# Mutations in a minibinder against a bacterial cupin

The target is a bacterial Cupin 2 conserved barrel domain-containing protein, possibly a single domain of it. Its binding site is a valine-rich face of β-strands bordered by charged residues.

Target sequence: MVDEAADPKGNPIGTELVYEDDSVRVWRIELAPGETAGWHTHYLDYTTVVVEGDLVERPNADGTVDRIEVTPGAIMRWNQGTLRHALRNIGSKTFRNVIVEVKGRRTGAREAPAGA

Starting 84-residue binder: GKKTIIDFPAFSKDAAELQAYVAAIRAAFLYFDPDDKFTMESSLEKTSDGPVVKARATVNGKRYRVTATLKDGKARVEIEELSR

Structure prediction before any mutation:
Amino acid sequence: MVDEAADPKGNPIGTELVYEDDSVRVWRIELAPGETAGWHTHYLDYTTVVVEGDLVERPNADGTVDRIEVTPGAIMRWNQGTLRHALRNIGSKTFRNVIVEVKGRRTGAREAPAGA
Amino acid sequence: GKKTIIDFPAFSKDAAELQAYVAAIRAAFLYFDPDDKFTMESSLEKTSDGPVVKARATVNGKRYRVTATLKDGKARVEIEELSR
Repeated sequence: MVDEAADPKGNPIGTELVYEDDSVRVWRIELAPGETAGWHTHYLDYTTVVVEGDLVERPNADGTVDRIEVTPGAIMRWNQGTLRHALRNIGSKTFRNVIVEVKGRRTGAREAPAGA
Repeated sequence: GKKTIIDFPAFSKDAAELQAYVAAIRAAFLYFDPDDKFTMESSLEKTSDGPVVKARATVNGKRYRVTATLKDGKARVEIEELSR
């Protein structure tokens, strides 16, 4: 069970929810240059693909800031370790990203996934 | 090398390019161990038969070709192990 008092009014992880079923939830992010996706928390393992963009900045809850040069087509996994962060498009291109959250693995997959 | 086919029903009549990316990601999640670190770079090709996402993945030093297409209400992903 997540601690519901920790972020009861947090932002969605994307700007648009595109699809959801029992196994996955799919979001889209679109940020014009200079726009920010507000602070949000990831509770599920997720994979992203950059559709368009060049440079983003990701402030983290621990005070660190990642500067990430993004490449269209890059696919990245984000396993375990829920992070609370924001995302700012500090580049000159529109940032478009697709986020695929995977249901059912976060609570059981970290230490020893059952079977194959 | 060895080829594996994984199919998903389409979830929209629109956004075919998005769906091809999503299919590639879902197939990679099913096929590769979620605890393995992998790198995967893709590109999108628009063809007369629809979008094609072509990706190369490296997982634990092994190389794979991942191809996702959306056609006839179905997203089909082929994962091929590449020889050295």

All structures and binding effects are computed rather than measured, and may be mistaken. Each variant is made from and compared with the reference, the best design so far. Mutated residues always belong to the binder.

## Phe11 to Trp, Ala15 to Tyr

Two loop residues change: phenylalanine 11, resting on target Tyr19, to tryptophan, and alanine 15, grazing target Arg28, to tyrosine. With these mutations, the binder is predicted to hold the target more firmly, and becomes the reference. Both new rings reach target Val18, while Tyr15 hydrogen-bonds to target Glu16. Broader coverage probably helps, though neither mutation is isolated.

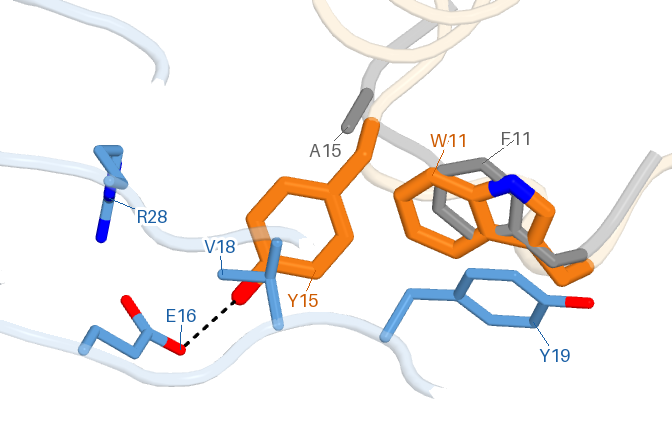
Phe11 to Trp and Ala15 to Tyr (old gray, new orange) beside target Glu16, Val18, Tyr19 and Arg28 (blue). Only one of the repeated predictions is pictured each time, with dashes for its possible hydrogen bonds; the text follows the consensus of the predictions, so the two can differ.

## Ile6 to Tyr, Phe38 to Trp

In the strands, isoleucine 6, without stable contacts, changes to tyrosine, and phenylalanine 38, against target Arg77, to tryptophan. This variant's predicted binding underperforms the reference. Trp38 adds target Thr47, but binder Val22 loses target Val100, suggesting that added bulk disturbs the helix's seating.

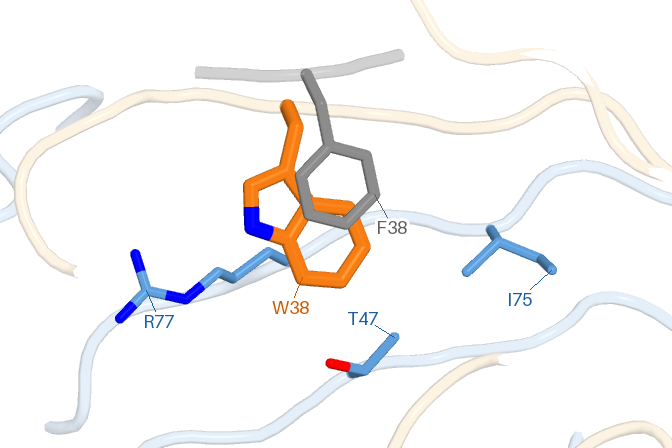
Phe38 to Trp beside target Thr47, Ile75 and Arg77.

## Phe29 to Glu, Thr39 to Ser

Helical phenylalanine 29, against target Thr47, Arg77 and Val102, changes to glutamate, and threonine 39, an unengaged strand residue, to serine. Carrying both, the design is expected to be a stronger binder, and becomes the reference. Glu29 hydrogen-bonds to target Thr47 and forms salt bridges with Arg77 and Arg105, while Ser39 meets target Met76. A flexible side chain may suit this charged rim better than a ring.

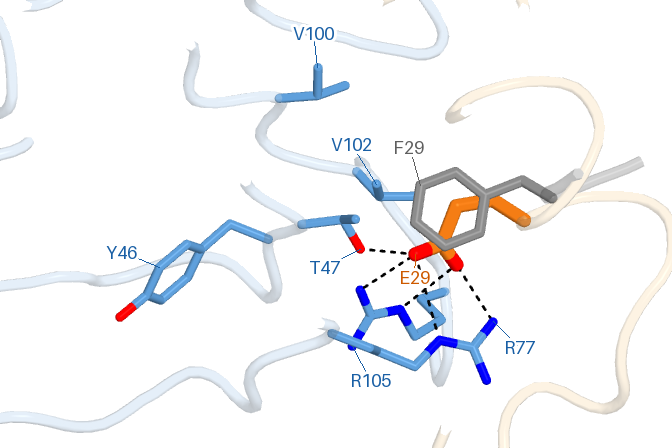
Phe29 to Glu beside target Thr47, Arg77, Val102 and Arg105.

## Glu41 to Asp, Ser42 to Asp

Glutamate 41 and serine 42 both change to aspartate. The former grazes target Gly73; the latter hydrogen-bonds to its backbone and touches target Ile75. Following these mutations, the modelled complex shows severely impaired binding. Asp42 loses the hydrogen bonds, probably loosening the pairing between binder and target strands.

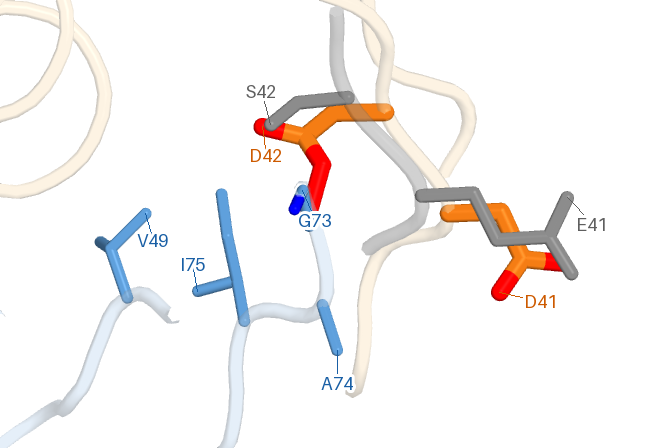
Glu41 and Ser42 to Asp beside target Gly73, Ala74 and Ile75.

## Glu29 to Met, Ser39 to Thr

Glutamate 29, bridging target Arg77 and Arg105, changes to methionine, and serine 39, on target Met76, reverts to threonine. In the computation, the pair appears neutral and is not kept. Met29 lies against target Thr47, Val100 and Val102, so hydrophobic packing can apparently replace the salt bridges.

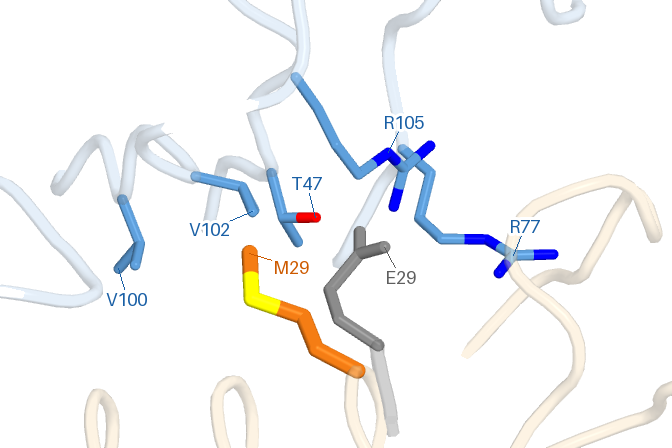
Glu29 to Met beside target Thr47, Arg77, Val100 and Val102.

## Asp35 to Ala, Glu41 to Asp

Aspartate 35, an unengaged loop residue, changes to alanine, and glutamate 41, grazing target Gly73, to aspartate. The binder is predicted to hold the target about as firmly, and the reference stands. Neither residue gains contacts. This tolerance points to Asp42 as the likelier cause of the earlier loss.

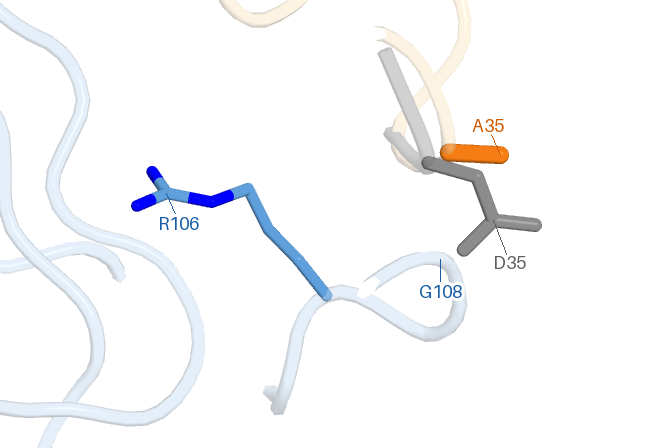
Asp35 to Ala near target Arg106 and Gly108.

## Pro34 to Leu, Glu41 to Arg

Loop proline 34, against target Arg105, changes to leucine, and glutamate 41, near target Gly73, to arginine. This variant's predicted binding parallels the reference, which is retained. Leu34 moves onto target Arg77 and the loop exchanges hydrogen bonds, with gains apparently offsetting losses.

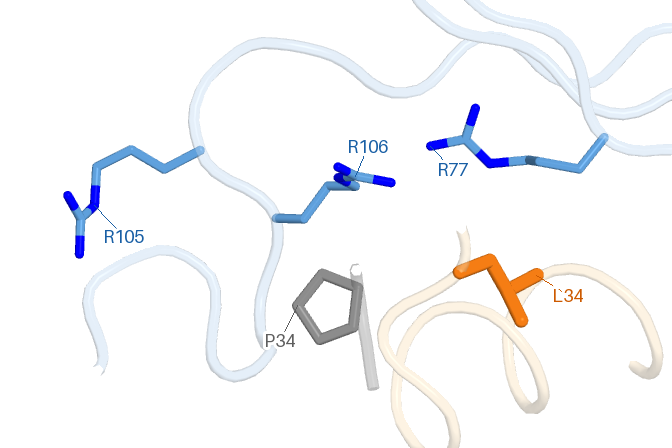
Pro34 to Leu beside target Arg77, Arg105 and Arg106.

## Arg26 to Met, Asp36 to Tyr

Helical arginine 26, salt-bridged to target Asp21, changes to methionine, and loop aspartate 36, whose backbone bonds to target Arg77, to tyrosine. Carrying both, the design is expected to be a much weaker binder. It shifts, and neither new residue holds a contact, perhaps because the salt bridge positioned the helix.

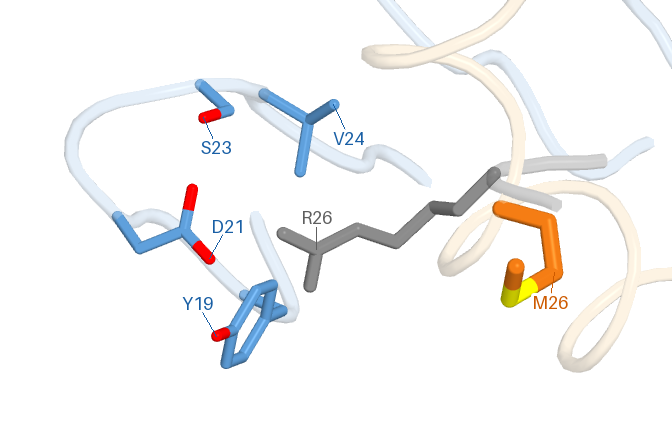
Arg26 to Met beside target Asp21, Ser23 and Val24.

## Tyr31 to Leu, Lys37 to Gln

Helical tyrosine 31 changes to leucine, and loop lysine 37 to glutamine; neither original residue steadily touches the target. Following these mutations, the modelled complex shows improved binding, and the variant becomes the reference. Both positions remain unengaged, but binder Phe32 and Pro34 gain backbone hydrogen bonds to target Arg77 and Asn79, respectively. Other contacts disappear, leaving no clear explanation.

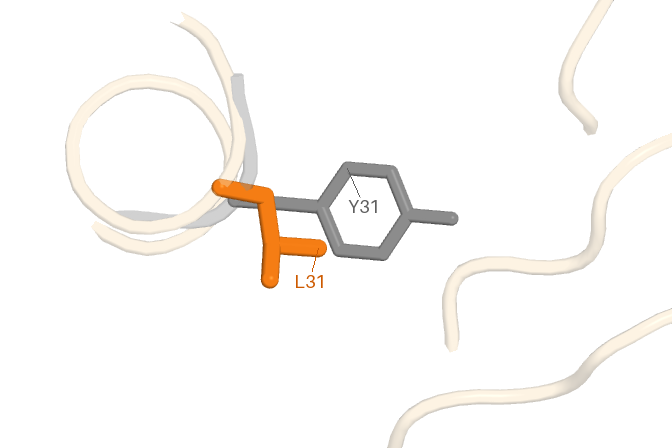
Tyr31 to Leu, with no target residue close enough to draw.

## Tyr21 to Gly, Arg26 to Asn

Helical tyrosine 21, covering target Val49 and Val51, changes to glycine, and arginine 26, paired with target Asp21, to asparagine. In the computation, this appears to compromise binding severely. No reliable pose emerges, plausibly because a ring and a charge are lost and glycine destabilizes helices.

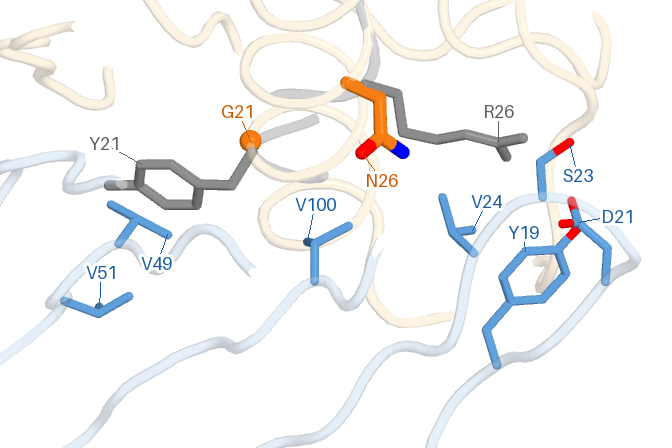
Tyr21 to Gly and Arg26 to Asn, overlaid on the reference pose, near target Asp21, Val49 and Val51.

## Leu18 to Lys, Phe32 to Tyr

Helical leucine 18, against target Arg28 and Val98, changes to lysine, and loop phenylalanine 32, backbone-bonded to target Arg77, to tyrosine. The binder is predicted to hold the target far less firmly. Lys18 keeps both neighbors, probably an unfavorable setting for positive charge. Tyr32 bonds to target Arg77 and Arg105, but adjacent loop bonds break.

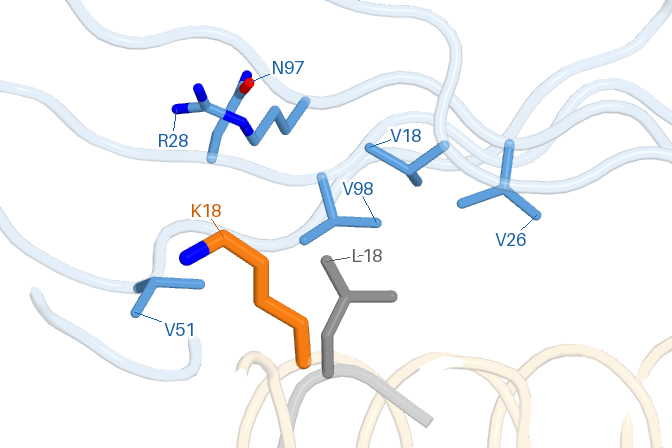
Leu18 to Lys beside target Val26, Arg28 and Val98.

## Ile25 to Val, Arg26 to Leu

Helical isoleucine 25, nestled among target Thr47, Val49, Ile75 and Val100, changes to valine, and arginine 26, paired with target Asp21, to leucine. This variant's predicted binding greatly underperforms the reference. It docks differently, with neither residue engaged, suggesting that central packing, the salt bridge or both set the orientation.

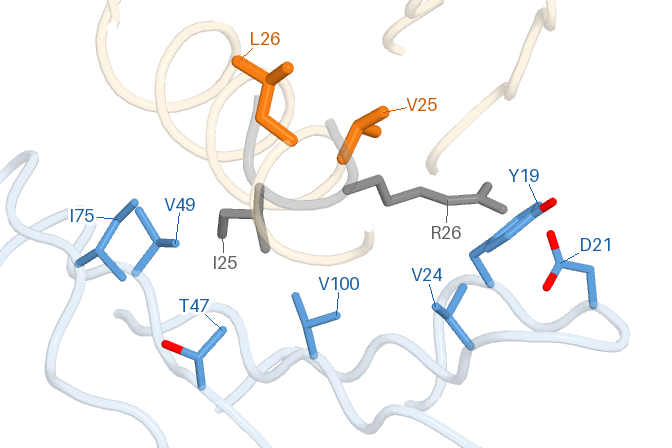
Ile25 to Val and Arg26 to Leu near target Asp21, Val49 and Val100.

## Leu18 to Phe, Phe32 to Tyr

Leucine 18, on target Arg28 and Val98, changes to phenylalanine, and phenylalanine 32, bonded to target Arg77, to tyrosine. Carrying both, the design is expected to be a weaker binder. Phe18 keeps its partners, but target Arg77 loses that backbone bond and its salt bridge to binder Glu29. Either mutation could be responsible.

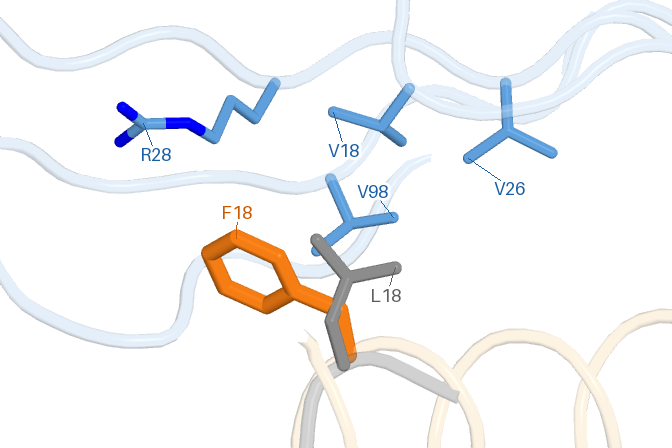
Leu18 to Phe beside target Val18, Arg28 and Val98.

## Leu18 to Gly, Phe32 to Leu

Leucine 18, on target Arg28 and Val98, changes to glycine, and phenylalanine 32, bonded to target Arg77, to leucine. Following these mutations, the modelled complex shows severely impaired binding. Gly18 scarcely reaches target Val98, probably leaving a gap, and the loop beside Leu32 loses hydrogen bonds.

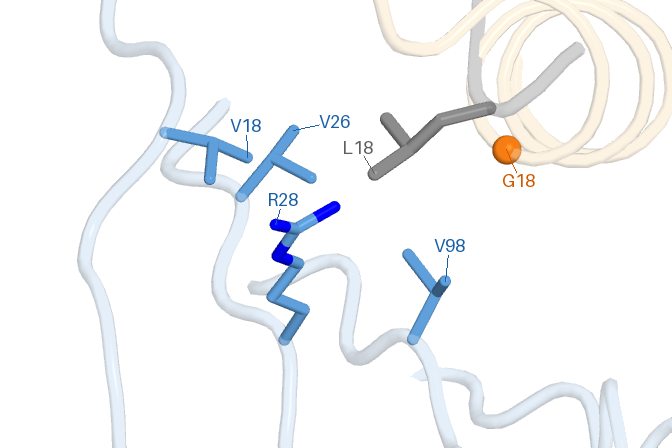
Leu18 to Gly beside target Val26, Arg28 and Val98.

## Glu29 to Pro, Ser42 to Leu

Glutamate 29, bridging target Arg77 and Arg105, changes to proline, and serine 42, bonded to target Gly73, to leucine. In the computation, this appears to compromise binding greatly. The binder shifts and both positions disengage. Proline may distort the helix, while leucine lacks serine's hydrogen-bonding hydroxyl.

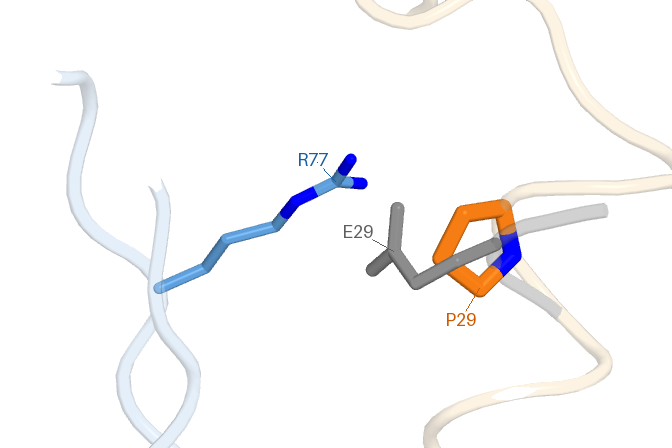
Glu29 to Pro near target Arg77, with the old binder overlaid on the new pose.

## Leu18 to Phe, Glu29 to Lys

Leucine 18, on target Arg28 and Val98, changes to phenylalanine, and glutamate 29, between target Arg77 and Arg105, to lysine. The binder is predicted to hold the target far less firmly. It cannot be placed reliably; repulsion between lysine and the arginines is a plausible contributor.

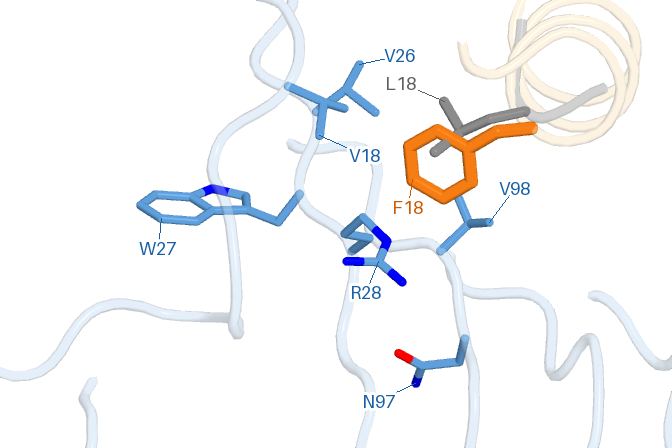
Leu18 to Phe near target Val26, Arg28 and Val98.

## Trp11 to Phe, Tyr21 to Asp

Tryptophan 11, on target Val18 and Tyr19, reverts to phenylalanine, and tyrosine 21, on target Val49 and Val51, changes to aspartate. This variant's predicted binding underperforms the reference. Phe11 keeps both partners, whereas binder Asp21 loses target Val51, suggesting that a short acid suits this hydrophobic patch poorly.

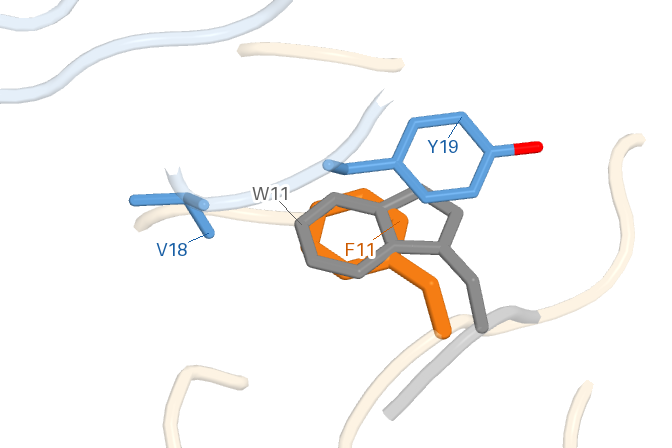
Trp11 to Phe beside target Val18 and Tyr19.

## Leu18 to Ile, Phe38 to Met

Leucine 18, on target Arg28 and Val98, changes to isoleucine, and phenylalanine 38, on target Ile75 and Arg77, to methionine. Carrying both, the design is expected to bind much like the reference, which stands. Ile18 keeps both partners and Met38 retains target Arg77, so similarly sized hydrophobic residues seem acceptable.

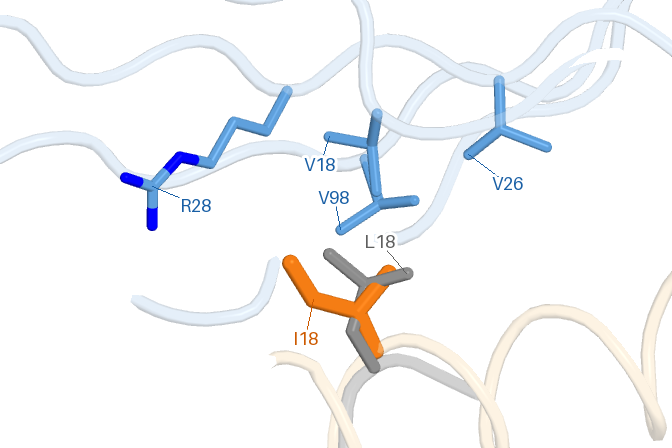
Leu18 to Ile beside target Val26, Arg28 and Val98.

## Final design

The best design carries phenylalanine 11 to tryptophan, alanine 15 to tyrosine, phenylalanine 29 to glutamate, tyrosine 31 to leucine, lysine 37 to glutamine and threonine 39 to serine. It is predicted to bind far better than the start, through a confidently modelled interface.

Final sequence: GKKTIIDFPAWSKDYAELQAYVAAIRAAELLFDPDDQFSMESSLEKTSDGPVVKARATVNGKRYRVTATLKDGKARVEIEELSR

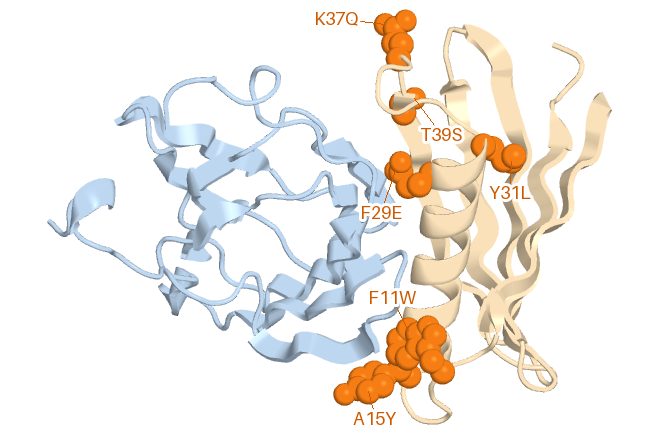
The final complex, with the target pale blue, the binder pale orange and mutated side chains as orange spheres.

## What the predictions favor

The predictions favor a helix that lays hydrophobic side chains across the target's valines: leucine or isoleucine at binder position 18, then Tyr21, Val22 and Ile25. At the rim, they favor Arg26 opposite target Asp21, and glutamate or methionine at position 29. Binder Trp11 and Tyr15 extend the interface, a medium-sized hydrophobic residue at 38 meets target Arg77, and binder Met40 and Ser42 pair with the backbone of target Ile75 and Gly73.

They disfavor glycine or charge at binder positions 18 and 21, lysine or proline at 29, tryptophan at 38, and replacement of Arg26 or Ser42. Because the mutations come in pairs, these single-position preferences remain inferences.